User: The target is a DUF192 domain-containing protein from Candidatus Beckwithbacteria.

Target sequence: MKISRADSEAERRLGLSGRESMPKNEGMLFIFDRPGRYAFWMKGMKFPLDFIWIAGDKITEITGKVGIDQMNLRPQQPVDKILEVNSGWAAEHQIKIGDTVKYESVSN

Starting minibinder: MSREEKKEALRRLLRTLFGGAEPGEELVELALKVVPEVAPVKVKIRRDDRVVEIPARMFVISREALRRLAEALRRE

Co-folded model of the target and the binder:
Amino acid sequence: MKISRADSEAERRLGLSGRESMPKNEGMLFIFDRPGRYAFWMKGMKFPLDFIWIAGDKITEITGKVGIDQMNLRPQQPVDKILEVNSGWAAEHQIKIGDTVKYESVSN
Amino acid sequence: MSREEKKEALRRLLRTLFGGAEPGEELVELALKVVPEVAPVKVKIRRDDRVVEIPARMFVISREALRRLAEALRRE
Repeated sequence: MKISRADSEAERRLGLSGRESMPKNEGMLFIFDRPGRYAFWMKGMKFPLDFIWIAGDKITEITGKVGIDQMNLRPQQPVDKILEVNSGWAAEHQIKIGDTVKYESVSN
Repeated sequence: MSREEKKEALRRLLRTLFGGAEPGEELVELALKVVPEVAPVKVKIRRDDRVVEIPARMFVISREALRRLAEALRRE
């Protein structure tokens, strides 16, 4: 009987590609130098997102549970910031239009 | 952030901006040049006395960077 050592090779691959980057409740914050009705496309993404559209420091629109078939997603009004989070996060935390958004650097 | 961490974040950016397809390596390299990386941030969302926080990665994107990325995509 041959006992495989595949777990040592699989561990290296998994450690580089998947398991060390475990899913986090972490967002992506895009800041644009000019307001705009920027178009976003979800086709081909592995998971759905919530889009939180921000003008200045105020949330102006929330598009929740955007599926992977969504194409040409745009805000109804120009924005200069977009916060993308995992689908359901905005509803879970009762984020609403009009909420104030600030951000701080976490470097020393 | 390491170069590999920046590239992974930029792949996510490119997938969401340009239709979800996996971006080619040349497009990712261009994004490294034209999208300055900013340190991780903590986003705070406030209504009345309620504050909700979420860690995030922040990217500052100019109109010029968007133009260059869109042009490069048309050539792929």

Advisor: All structures and binding changes here are computed predictions, unconfirmed by measurement.

User: Round 1 changes the binder's R to E at position 47 and M to A at position 58. R47 contacts target Q94 and K96 and salt-bridges D99; M58 touches target L29, I31 and Y103. Could this boost binding?

Advisor: No, predicted binding stays level, so neither edit is kept. E47 pairs with target K96 but sits near the negative D99, effects that may cancel. A58 reaches only target L29.

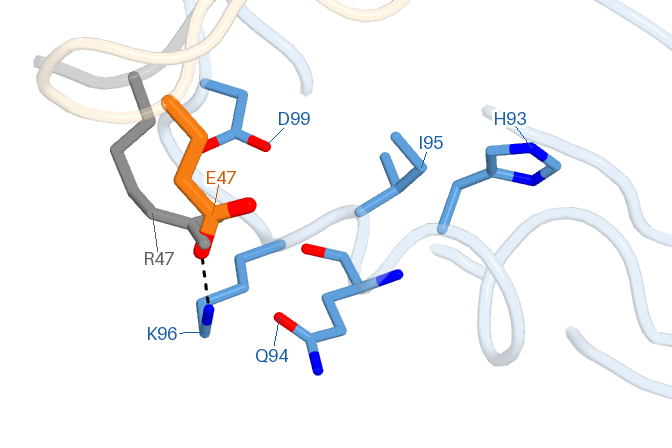
R to E at position 47, old side chain gray and new orange, with target Q94, K96 and D99 in blue. These views use one predicted model apiece and draw its polar contacts as dashes; the text goes by what most predictions agree on, which may be fewer bonds.

User: Round 2 is I to H at position 45, a strand residue resting against target W89, I95 and D99. Does it retain less affinity than the best design so far?

Advisor: Yes, it is predicted to retain less. H45 keeps only target I95, suggesting that a polar ring suits this largely hydrophobic patch poorly.

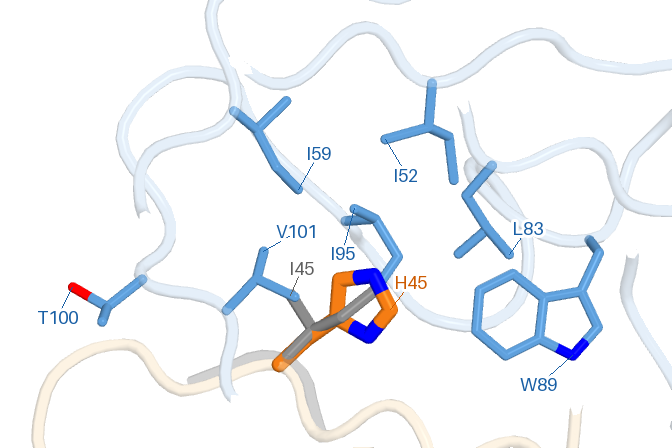
I to H at position 45, with target W89 and I95.

User: Round 3 is M to A at position 58 alone, removing the methionine against target L29, I31 and Y103. Is this a stronger or weaker candidate?

Advisor: Neither; it is modelled as equivalent. A58 keeps target L29, and binder V60 picks up target I31. The long side chain appears dispensable.

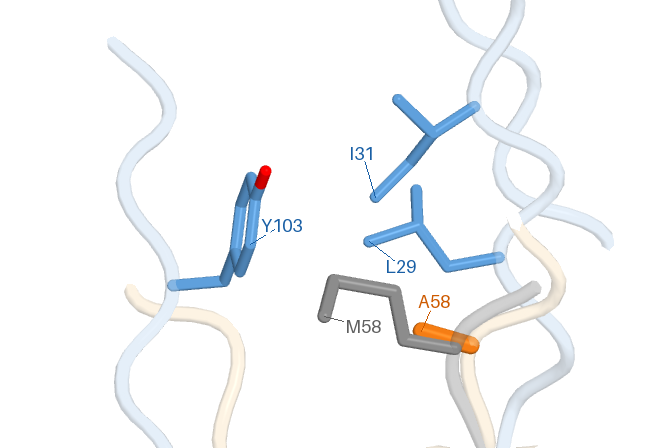
M to A at position 58, with target L29, I31 and Y103.

User: Round 4 combines K to L at position 42 with M to F at position 58. K42 shares a backbone hydrogen bond with target E104; M58 meets target L29, I31 and Y103. How would you categorise the pair?

Advisor: Affinity-neutral in the predictions. L42 keeps the backbone bond, which presumably needs no particular side chain, and F58 touches target L29 and I31.

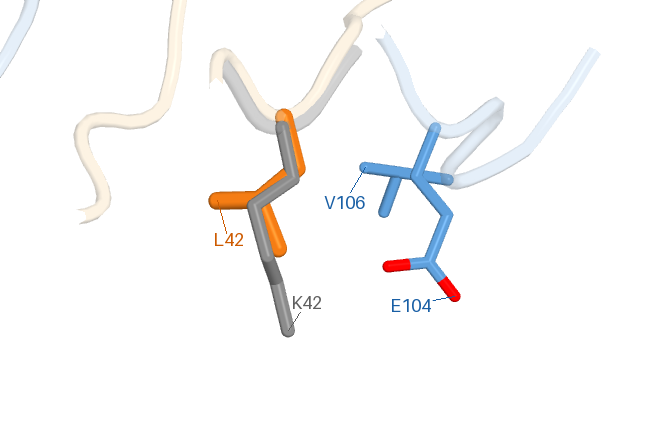
K to L at position 42, with target E104 and V106.

User: Round 5 makes G to Q at position 20, R to H at position 47 and I to Y at position 61. G20 bonds to target K43's backbone, R47 salt-bridges target D99, and I61 lies against target F30 and F32. Is this neutral?

Advisor: No, it is predicted to be detrimental. Q20 loses the backbone bond, H47 trades the salt bridge for a hydrogen bond, and Y61 keeps the same partners. No single edit can be blamed.

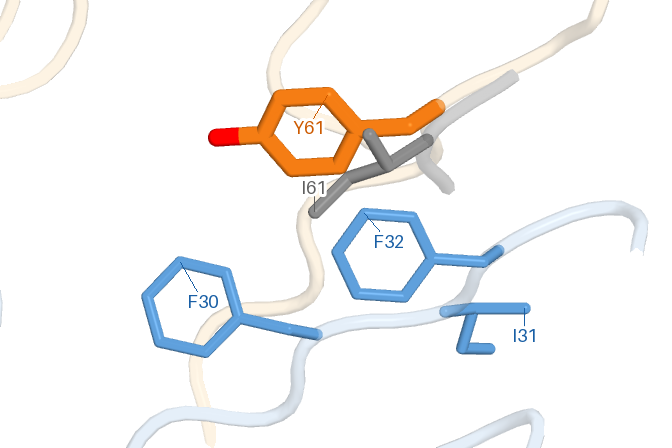
I to Y at position 61, with target F30, I31 and F32.

User: Round 6 is A to F at position 56, a strand residue touching target G27. Does it do anything to binding?

Advisor: Yes, it weakens predicted binding. F56 reaches target L83 and V85, but binder V43 loses target L83 and binder L66 loses target F32. The bulky ring may disturb the surrounding fit.

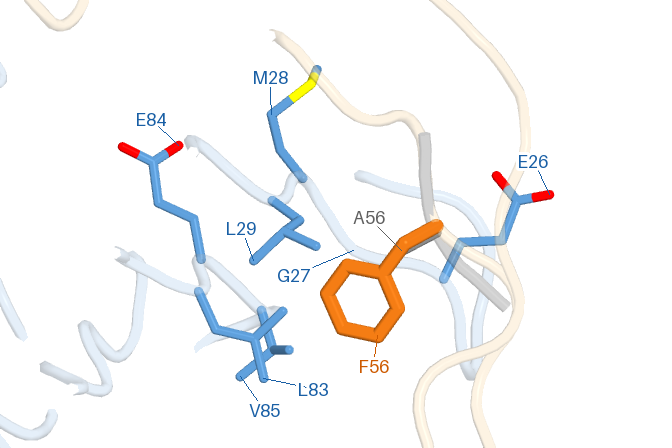
A to F at position 56, with target G27, L83 and V85.

User: Round 7 is L to V at position 17, where the first helix meets target F40. Could it boost binding?

Advisor: No, binding is expected to stay level. V17 still touches target F40, so a smaller hydrophobic side chain seems sufficient.

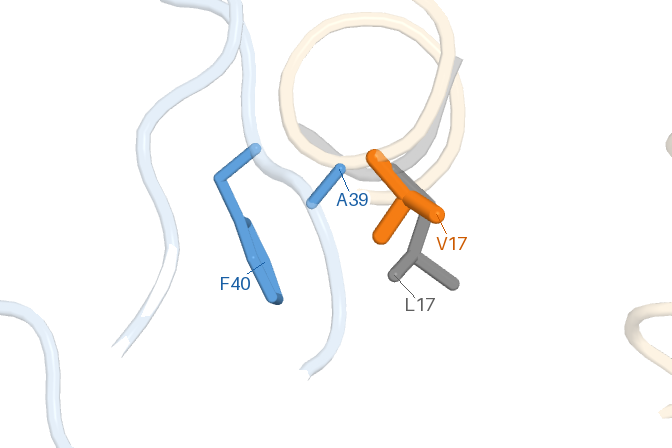
L to V at position 17, with target A39 and F40.

User: Round 8 pairs R to E at position 46 with P to T at position 55. The old residues make backbone bonds to target T100 and G27, respectively. Does this variant retain less affinity?

Advisor: No, its predicted affinity is about the same. Both backbone bonds persist. E46 adds a salt bridge to target K102, with no evident net benefit for the pair.

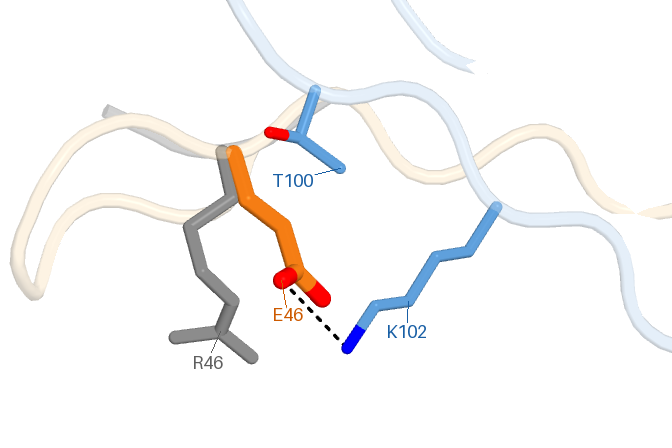
R to E at position 46, with target T100 and K102.

User: Round 9 is R to E at position 50, whose arginine hydrogen-bonds to target H93's backbone. Stronger or weaker?

Advisor: Neither, by the predictions, so the starting design remains the best design so far. E50 has no lasting target contact, and binder R47 loses its bridge to target D99 while engaging target Q94 further. These polar contacts seem exchangeable.

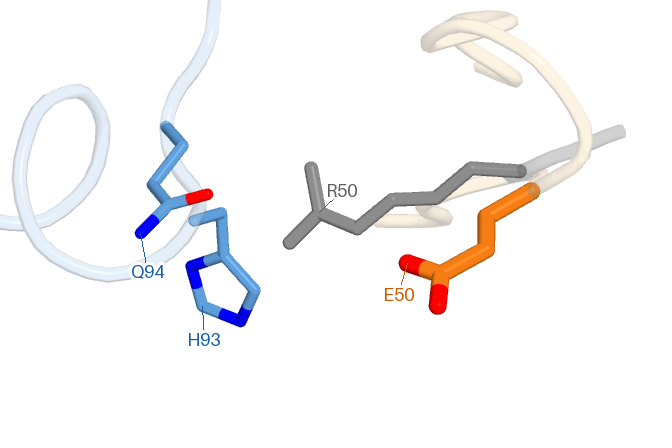
R to E at position 50, with target H93 and Q94.

User: Round 10 is R to I at position 57. This strand arginine salt-bridges target E26 and makes backbone bonds with target G27 and L29. Is the edit enhancing, reducing or neutral?

Advisor: Affinity-enhancing, as modelled, and it is carried forward. I57 keeps the backbone bonds and rests against target E26. Beta-branched residues favor strands, so isoleucine may steady the pairing enough to outweigh the lost salt bridge.

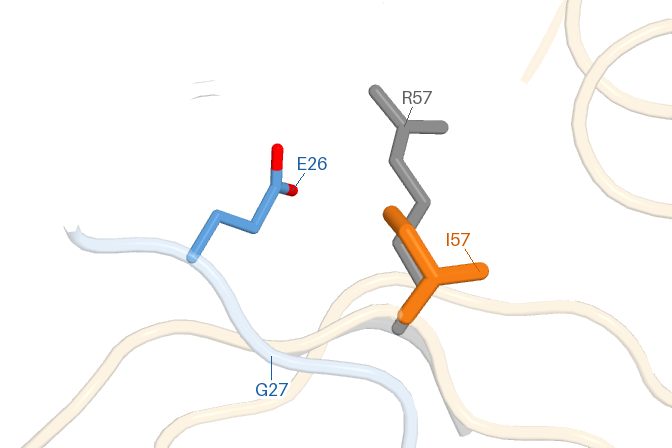
R to I at position 57, with target E26 and G27.

User: Round 11 is L to Q at position 13, a helix residue against target F30. Is that a neutral change?

Advisor: No, it is computed to be detrimental. Q13 still touches target F30, but a polar amide is probably a poorer partner for that aromatic ring.

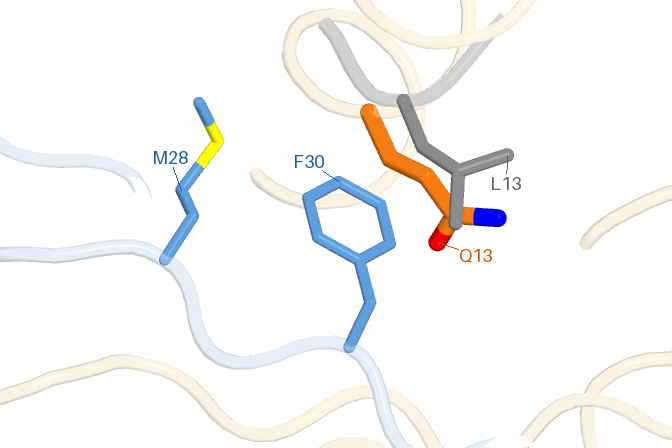
L to Q at position 13, with target M28 and F30.

User: Round 12 is E to K at position 8, a helix site without stable target contact. Does it affect binding at all?

Advisor: Not really; the prediction is neutral. K8 also makes no lasting contact, which likely explains why charge reversal is tolerated.

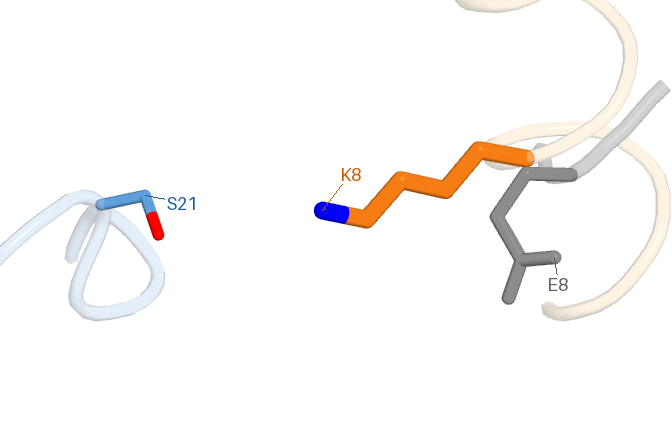
E to K at position 8, with target S21.

User: Round 13 combines G to E at position 20 and P to T at position 55. G20 bonds to target K43's backbone; P55 touches target N25 and bonds to G27's backbone. Could these boost binding?

Advisor: Yes, predicted binding improves, and both are carried forward. E20 loses its target contact, while T55 adds a backbone bond to target N25. That may extend the strand pairing, but neither edit is isolated, and the same threonine accompanies no gain in round 8.

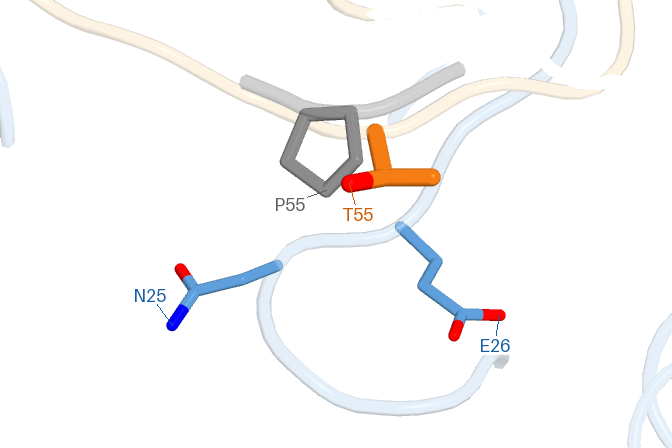
P to T at position 55, with target N25 and E26.

User: Round 14 makes G to E at position 19 and V to M at position 43. G19 grazes target W41 and K43; V43 contacts target L83. Does this retain less affinity than the best design so far?

Advisor: Yes, less is predicted. E19 settles against target W41 and K43, and M43 adds target L29 and Y103. However, binder K44 loses its bridge to target E104, and binder I54 leaves target V85. Either larger residue might strain the fit.

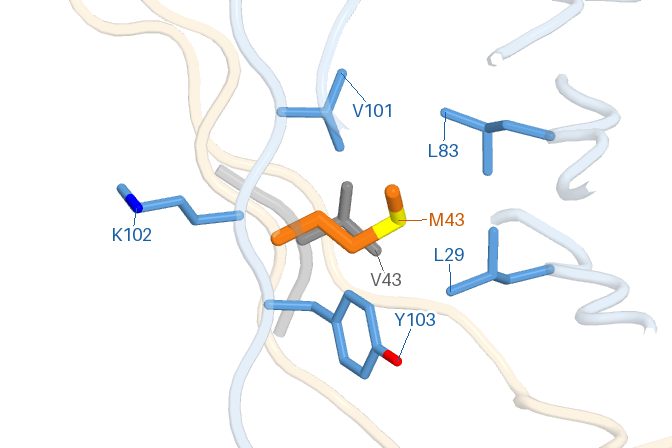
V to M at position 43, with target L29, L83 and Y103.

User: Round 15 makes T to K at position 16, R to Y at position 47 and R to H at position 50. T16 contacts target F30, F40, W41 and E84; R47 contacts target Q94, K96 and D99; R50 brushes target H93 and Q94. Stronger or weaker?

Advisor: Neither; it is modelled as equivalent and is not kept. K16 salt-bridges target E84 and reaches M45, Y47 touches only target D99, and H50 has no stable partner. Gains and losses may offset each other.

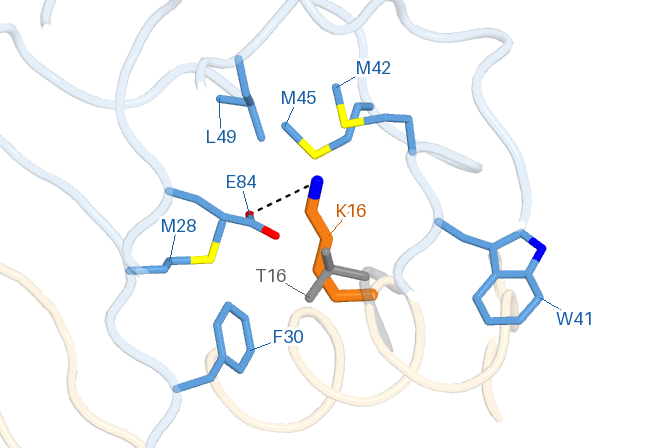
T to K at position 16, with target F30, W41, M45 and E84.

User: Round 16 makes E to V at position 20, T to P at position 55 and S to D at position 62. E20 has no stable partner, T55 makes backbone bonds with target N25 and G27, and S62 skims target D33. How would you categorise this set?

Advisor: Affinity-enhancing by prediction, and all three are kept. V20 grazes target K43, P55 gives up the bond to target N25, and D62 lies against target D33 despite their like charges. These contacts do not readily explain the gain.

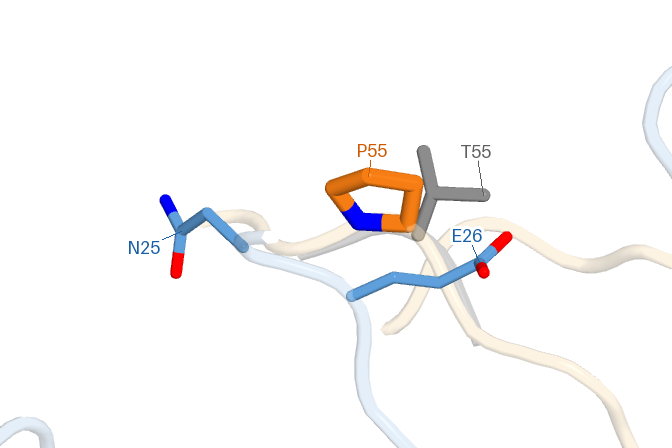
T to P at position 55, with target N25 and E26.

User: Which design is best overall?

Advisor: The round 16 variant, whose predicted binding ranks far above the start, with a confidently modelled interface. It carries G to V at position 20, R to I at position 57 and S to D at position 62.

Final sequence: MSREEKKEALRRLLRTLFGVAEPGEELVELALKVVPEVAPVKVKIRRDDRVVEIPAIMFVIDREALRRLAEALRRE

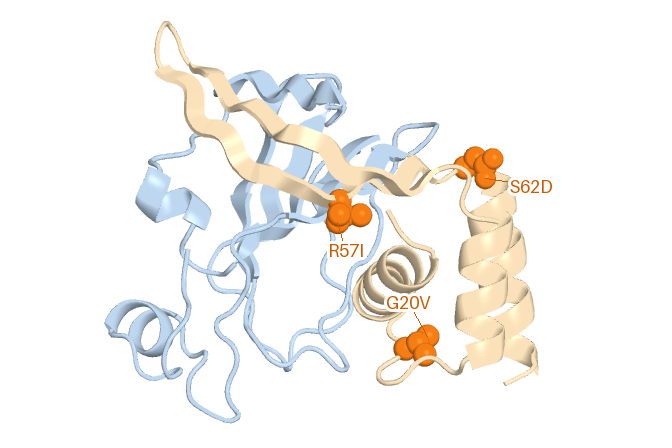
The final complex, target pale blue and binder pale orange, with side chains that differ from the start as orange spheres.

User: What does this target want from a binder?

Advisor: The predictions favor backbone pairing along two target strands: binder positions 42, 44 and 46 with target E104, K102 and T100, and binder 55 to 61 with target G27 to D33. Hydrophobic side chains accompany that pairing. Binder I45, V52 and I54 gather around target W89, while binder L13, L17, F59 and I61 cover the patch around target F30.

Isoleucine at binder 57 is the only individually supported gain; V20 and D62 are favored only together with P55. Binder positions 8, 50 and 58 tolerate the substitutions tried, and 17 accepts valine. The predictions favor keeping 13 and 45 hydrophobic and 56 small, so avoid polar residues at the first two and bulk at the third, even when it adds contacts.